# Mutating a nanobody against a bacterial VapC45 PIN-like domain protein

The binder, a 115-residue nanobody, covers a patch of helices and strands on a bacterial VapC45 PIN-like domain-containing protein. On this surface, aromatic and aliphatic side chains lie alongside charged and polar ones.

Target sequence: MRFYFDENFPPSLPKGLYVFQNGRKSEDIEVFSTVEVFGRGAKDENIIPQIAQQHGTLITQDFNIHRTSKLNSLCQNNKIGIFFFRPPKGNNYQYWDLIRWAINQWKNITDISKNEAKNRPFSYIIKPKSQKPEKL

Starting binder sequence: EVQLVESGGGLVQAGESLRLSCAASGSLSSYAAVGWYRQPPGKQREGVAAIFRSGDTVYAESVKGRFAISKANAKNTVYLQMNSLRPEDTAVYYCKVFTGRDSYWGQGTQVTVSS

The predicted pose of the binder on its target:
Amino acid sequence: MRFYFDENFPPSLPKGLYVFQNGRKSEDIEVFSTVEVFGRGAKDENIIPQIAQQHGTLITQDFNIHRTSKLNSLCQNNKIGIFFFRPPKGNNYQYWDLIRWAINQWKNITDISKNEAKNRPFSYIIKPKSQKPEKL
Amino acid sequence: EVQLVESGGGLVQAGESLRLSCAASGSLSSYAAVGWYRQPPGKQREGVAAIFRSGDTVYAESVKGRFAISKANAKNTVYLQMNSLRPEDTAVYYCKVFTGRDSYWGQGTQVTVSS
Repeated sequence: MRFYFDENFPPSLPKGLYVFQNGRKSEDIEVFSTVEVFGRGAKDENIIPQIAQQHGTLITQDFNIHRTSKLNSLCQNNKIGIFFFRPPKGNNYQYWDLIRWAINQWKNITDISKNEAKNRPFSYIIKPKSQKPEKL
Repeated sequence: EVQLVESGGGLVQAGESLRLSCAASGSLSSYAAVGWYRQPPGKQREGVAAIFRSGDTVYAESVKGRFAISKANAKNTVYLQMNSLRPEDTAVYYCKVFTGRDSYWGQGTQVTVSS
């Protein structure tokens, strides 16, 4: 399984998770950033089909992908898997808070992605105080 | 530390083909991903193609169907086959490896496509 973090996450987060998953090679999980693979400034309409073609999963903070009719239709038609991290209202979400939050949810993300492999497309939302991702 | 050497650039006419090579100093099979990036004149560097350890590939939309990335692990070399070249493909082409932790870049090779 291949997971992509968008540019709104610290670049160290997908790199760290890649290293941690190397300690669990039997799980067959690879983690990248969209910037590392597709380059900076690549558009969502170009990235989404390529991630979906690889049966990959997008991890993003950009909820406009869900709310925008054109982008949501692109996700549905390409049968992508997506997790939306929705930070709290306000501006106190810092580097370590975001890393801690993503790491705390990581097993849920990977378990859901495995269980939903034949139920694509799928979309989940992760709120700051939720114990697990919620299906949209 | 990974050293990368690109070769195979040059001047060609539109519609022609060119093959770029990238020789790596380390074991190619150990890298998480290897890719080709290009910088057109006066523009930012952009992604062209990448190949994962698994052999899976991704392509920028502008080159899909015309370019093919491949690797030869025994030669520690990554290739970019560029067919049906267009003037807008004119750029400096860079090889990049991602080890899973760090990225390393080659020096680049110039590709110029005349009309």

Every structure and binding outcome here is computed, and none comes from an experiment. Numbering runs sequentially along each chain and follows no antibody scheme. A script picks each mutation and applies it to the parent sequence, meaning the best design so far.

## 1. R101G

Binder R101, in CDR3, only grazes target K15 and V19. The prediction for R101G is essentially unaltered binding.

The glycine stays marginally in touch with target K15. Target E36 loses its salt bridge to binder K96 and its hydrogen bond to binder S103. The arginine side chain appears to contribute little, but removing it brings no gain, so the parent sequence stays.

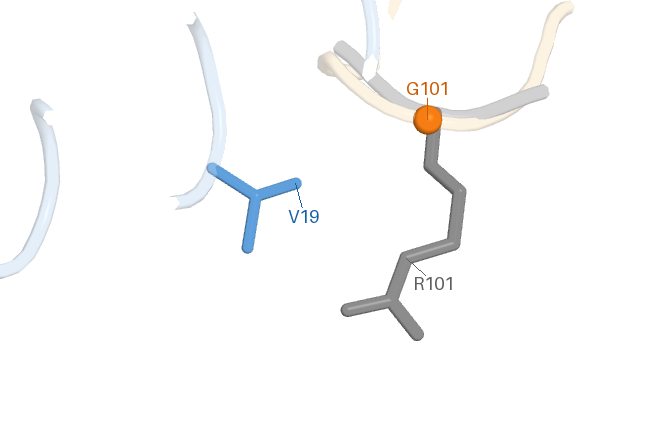
R101G near target V19, with the old side chain in gray, the new residue in orange and the target in blue. In every panel, a dashed line is a polar contact in that particular model; some don't hold up in repeat predictions, and the text doesn't count them.

## 2. K96N

Binder K96, in CDR3, forms a salt bridge with target E36 and a hydrogen bond to its backbone. With K96N, the nanobody is predicted to be a far looser binder than the parent sequence.

The variant cannot be placed reliably on the target. Asparagine is shorter and uncharged, so it probably cannot replace either of the lysine's interactions.

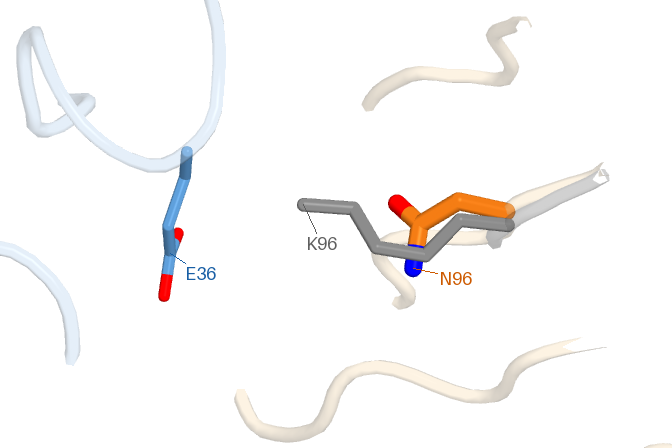
K96N beside target E36.

## 3. A33P

Binder A33, in CDR1, lightly brushes target F32. Compared with the parent sequence, A33P is predicted to reduce affinity sharply.

No dependable binding geometry emerges. Since alanine has little contact to lose, the cause may lie in the backbone: proline restricts its angles and removes an amide hydrogen, which could distort CDR1.

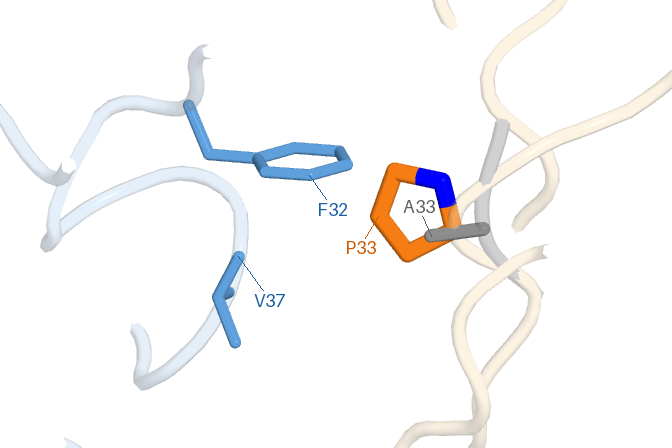
A33P laid onto the parent's pose, with target F32 and V37.

## 4. S103D

Binder S103, in CDR3, hydrogen-bonds to target E36. Given S103D, the nanobody is expected to bind much worse.

The aspartate gains a salt bridge with target K15 but also puts a negative charge close to E36. Repulsion between the carboxylates plausibly outweighs the new pairing.

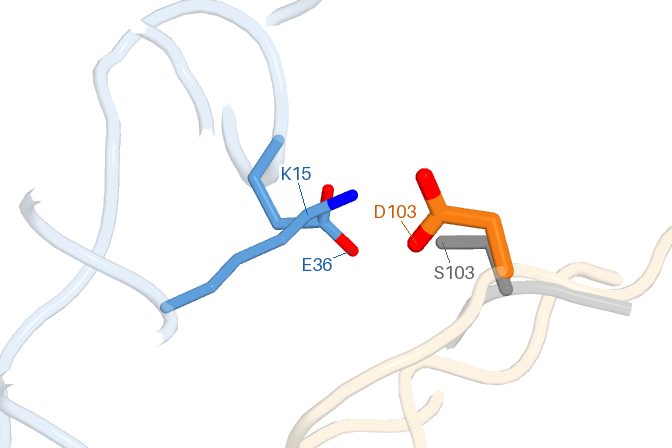
S103D with target K15 and E36.

## 5. D56Q

Binder D56, in CDR2, makes a salt bridge with target R2 and rests against Q54. If D56Q is introduced, modelled binding weakens greatly.

Glutamine still hydrogen-bonds to target R2, and binder F52 picks up contact with target Q54, but the charge pairing is gone. A neutral amide seems a poor substitute for a carboxylate beside this arginine.

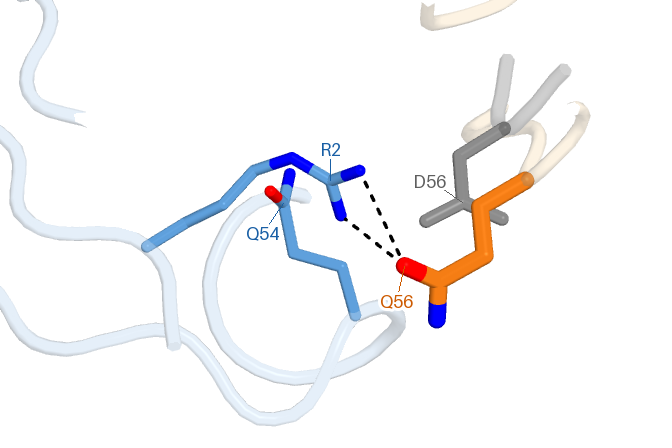
D56Q with target R2 and Q54.

## 6. F98R

Binder F98, in CDR3, lies against target K15, F32 and E36. The computed result for F98R is impaired binding.

Arginine keeps those neighbors, adding a salt bridge with target E36 and a hydrogen bond to the backbone of target V31. Meanwhile, binder K96 and S103 lose their bonds to E36. The arginine appears to compete for a glutamate that already has partners, while giving up an aromatic ring.

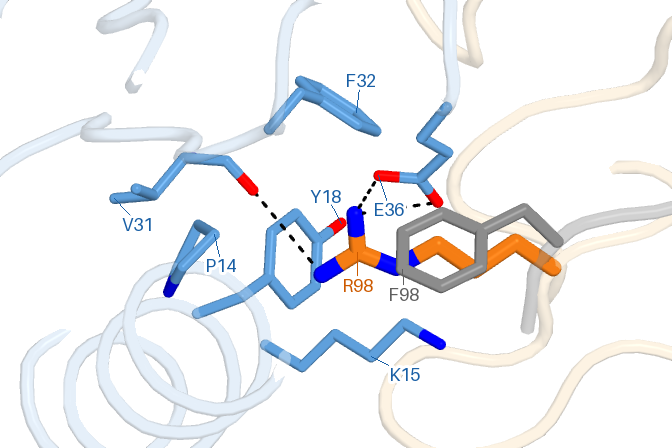
F98R among target P14, K15, Y18, V31, F32 and E36.

## 7. F52E

Binder F52, in CDR2, nestles against target R2, F32 and V37. F52E yields a design predicted to bind far more loosely than the parent sequence.

The modelled complex is too uncertain to show contacts. Glutamate could in principle pair with target R2, but it would also replace a ring with a charge beside nonpolar F32 and V37, which is probably costly.

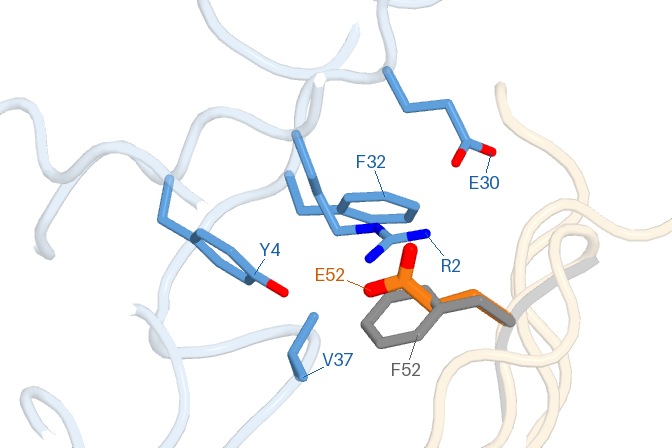
F52E laid onto the parent's pose, with target R2, Y4, E30, F32 and V37.

## 8. S103I

S103I removes the binder hydroxyl that bonds to target E36. Relative to the parent sequence, it is predicted to lower affinity steeply.

This design has no trustworthy pose. Isoleucine is uncharged, so the repulsion proposed for aspartate cannot be the only constraint here. The position may also have little room for anything larger than serine.

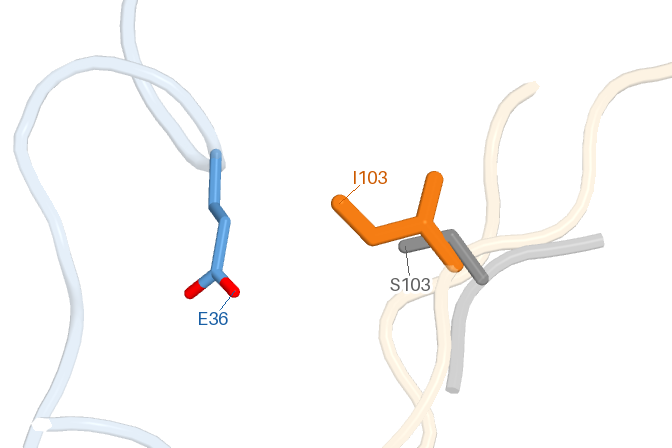
S103I next to target E36.

## 9. F52W

F52W enlarges the binder ring that meets target R2, F32 and V37. With this mutation, the nanobody is expected to bind far worse.

Its placement on the target is again unresolved. Tryptophan preserves aromatic character, so together with F52E the result suggests a site that needs both the nonpolar surface and the dimensions of phenylalanine.

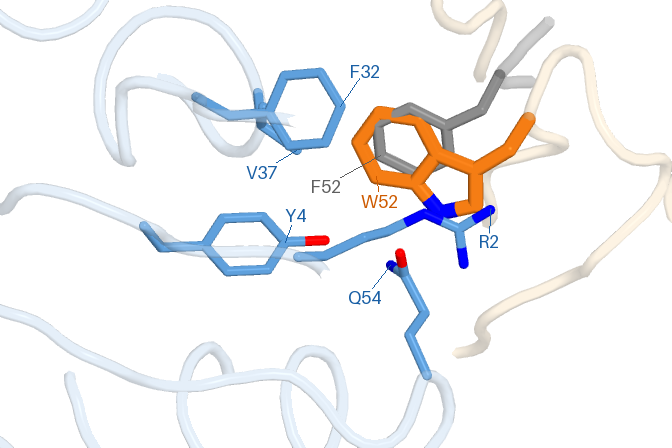
F52W with target R2, Y4, F32, V37 and Q54.

## 10. T99S

Binder T99, in CDR3, makes only glancing contact with target Y18. When T99S is introduced, predicted binding improves.

Serine touches Y18 just as lightly. Elsewhere, binder R53 loses its hydrogen bond to target Y18, and target E36 loses the salt bridge from binder K96 and the hydrogen bond from binder S103. These contacts do not explain the gain. T99S is carried forward into the parent sequence.

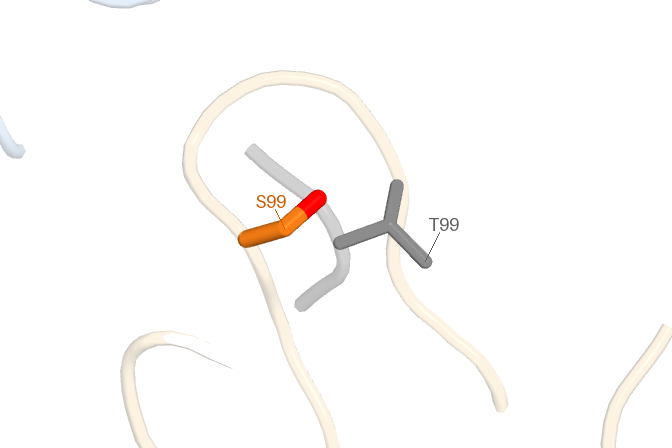
T99S, with no target residue close enough to be drawn.

## 11. A33F

In the new parent sequence, binder A33 has no consistent contact with the target. The prediction for A33F is greatly improved binding.

The ring packs against target F32, E36 and V37, probably filling space that alanine leaves empty. Binder F98 trades contact with target V37 for K15, while the binder's K96 salt bridge and S103 hydrogen bond to target E36 return. Unlike proline, phenylalanine adds nonpolar surface without locking the backbone. The parent sequence now carries T99S+A33F.

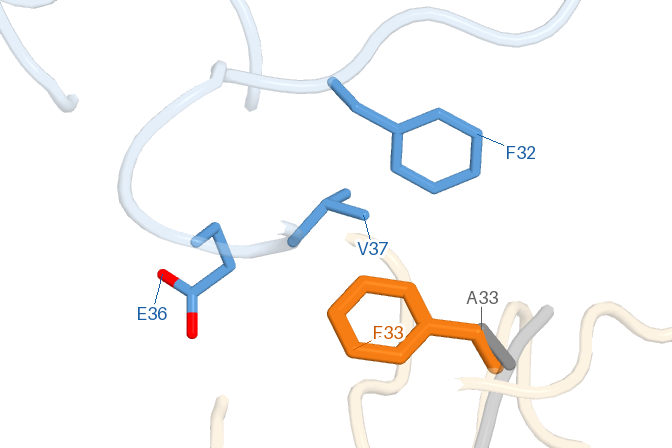
A33F with target F32, E36 and V37.

## 12. S103R

Binder S103 once more hydrogen-bonds to target E36. With S103R, the design is computed to be a much looser binder than the parent sequence.

Arginine forms a salt bridge with E36 but presses against target K15, a like charge. Binder K96 loses its bonds to target E36, and binder Y37 loses a hydrogen bond to the backbone of target V37. Acidic, nonpolar and basic replacements all fare badly, and all are larger than serine, which points to a cramped site between opposite charges.

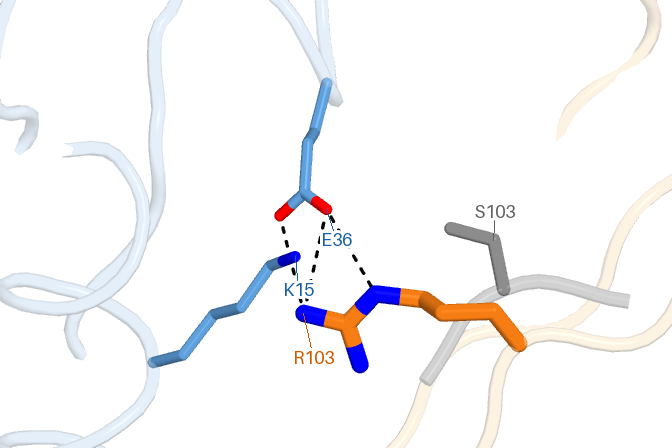
S103R with target K15 and E36.

## 13. V58Q

Binder V58, in CDR2, sits against target F38 and Q50. V58Q is predicted to reduce affinity compared with the parent sequence.

Glutamine retains those contacts and hydrogen-bonds to target Y4. New hydrogen bonds also link binder G47, R53 and T57 to target F38, Y18 and Q54, respectively. However, binder R53 loses its salt bridge with target E30, binder F52 leaves target V37, and binder E61 leaves target N46. The longer polar side chain may shift the interface at a cost the added bonds do not repay.

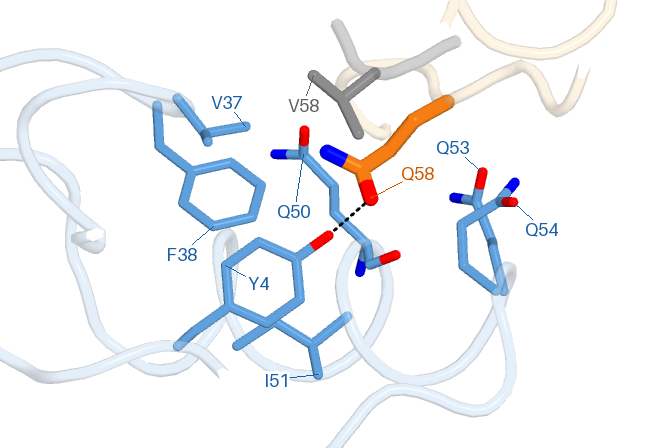
V58Q among target Y4, V37, F38, Q50, I51, Q53 and Q54.

## 14. V58N

V58N puts a shorter amide in place of the binder valine touching target F38 and Q50. Given this mutation, the nanobody is expected to bind worse.

Asparagine hydrogen-bonds to target Q50 and Q54 but no longer packs against F38. Binder Y59 loses its backbone bond to target Q50, and binder F52 and E61 lose the same packing as with glutamine, although binder G47 and R53 again gain hydrogen bonds. Both amides suggest that a compact nonpolar residue suits this position, perhaps because polar groups must shed water to enter it.

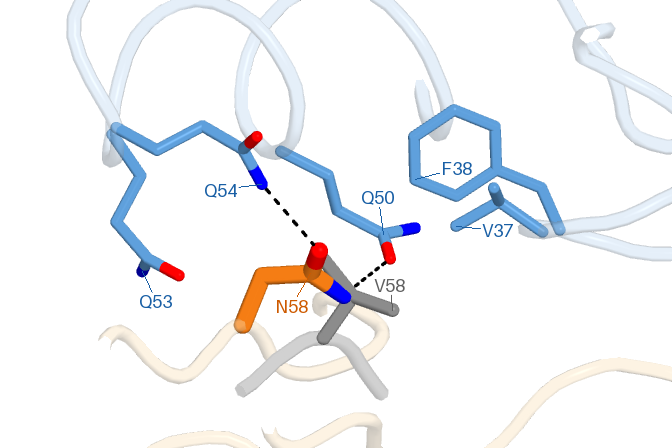
V58N among target V37, F38, Q50, Q53 and Q54.

## 15. F98Y

F98Y adds a hydroxyl to the binder ring that contacts target K15, F32 and E36. If it is introduced, modelled binding stays about the same.

Tyrosine still lies against target F32 and E36, though no longer against K15. The shared ring likely provides what matters, and the K15 contact looks dispensable. The parent sequence keeps phenylalanine.

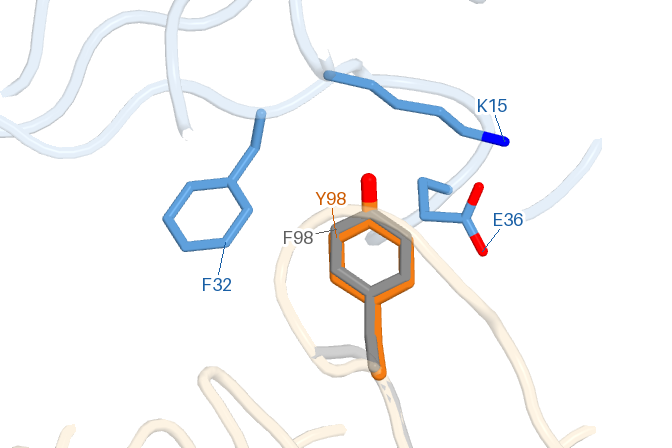
F98Y with target K15, F32 and E36.

## 16. F98G

F98G strips away the binder side chain that meets target K15, F32 and E36. The computed outcome is impaired binding.

Glycine scarcely reaches target E36, and binder K96 loses its salt bridge to that residue. The backbone of binder S99 gains a hydrogen bond to target Y18, which apparently does not make up for the missing ring.

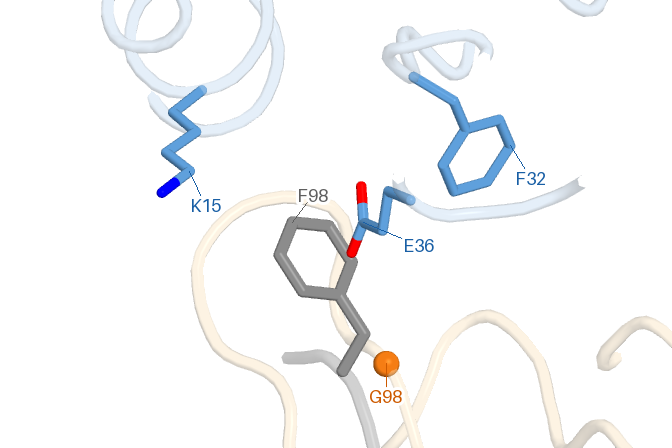
F98G with target K15, F32 and E36.

## 17. F98I

F98I exchanges the same binder ring, against target K15, F32 and E36, for a branched aliphatic side chain. The resulting design is predicted to bind far more loosely than the parent sequence.

Isoleucine touches target F32 and E36, and binder R53 gains a hydrogen bond to target Y18. Yet E36 loses its packing with binder F33, its salt bridge with K96 and its hydrogen bond with S103. Branching near the backbone may disturb these neighbors more than an empty space does, which would explain a larger penalty than glycine's. Of the residues tried here, only the aromatic tyrosine matches phenylalanine.

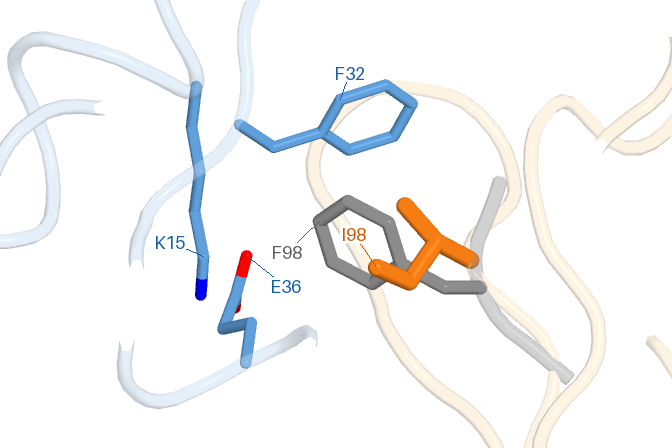
F98I with target K15, F32 and E36.

## The final design

The best design overall is A33F+T99S. It is predicted to bind far better than the starting nanobody, and its interface is modelled with confidence.

Final binder sequence: EVQLVESGGGLVQAGESLRLSCAASGSLSSYAFVGWYRQPPGKQREGVAAIFRSGDTVYAESVKGRFAISKANAKNTVYLQMNSLRPEDTAVYYCKVFSGRDSYWGQGTQVTVSS

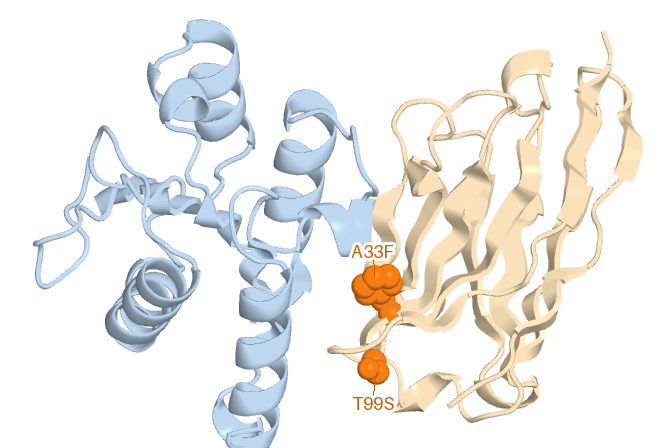
The whole final complex, with the target in pale blue, the binder in pale orange and the side chains of A33F+T99S as orange spheres.

## What this target wants from a binder

The predictions favor aromatic rings gathered around target F32. These are phenylalanine at binder positions 33 and 52, both also reaching target V37, and phenylalanine or tyrosine at 98. Binder A32 adds packing against target Y18 and F32. At binder position 58, valine suits target F38 and Q50 better than either amide.

Among polar contacts, they favor aspartate at binder position 56 to pair with target R2, which binder S54 also hydrogen-bonds. Target E36 is best served by lysine at 96 and a small serine at 103, with binder framework residue Y37 bonding to the target backbone there. Serine is preferred to threonine at 99 for no evident reason, and position 101 tolerates glycine.

In the binder, the predictions argue against proline at 33, glutamate or tryptophan at 52, neutral amides at 56 or 96, larger residues at 103, and loss of the ring at 98. A new hydrogen bond or salt bridge is not enough to recommend a mutation: several designs gain one while displacing existing contacts, and their predicted binding weakens.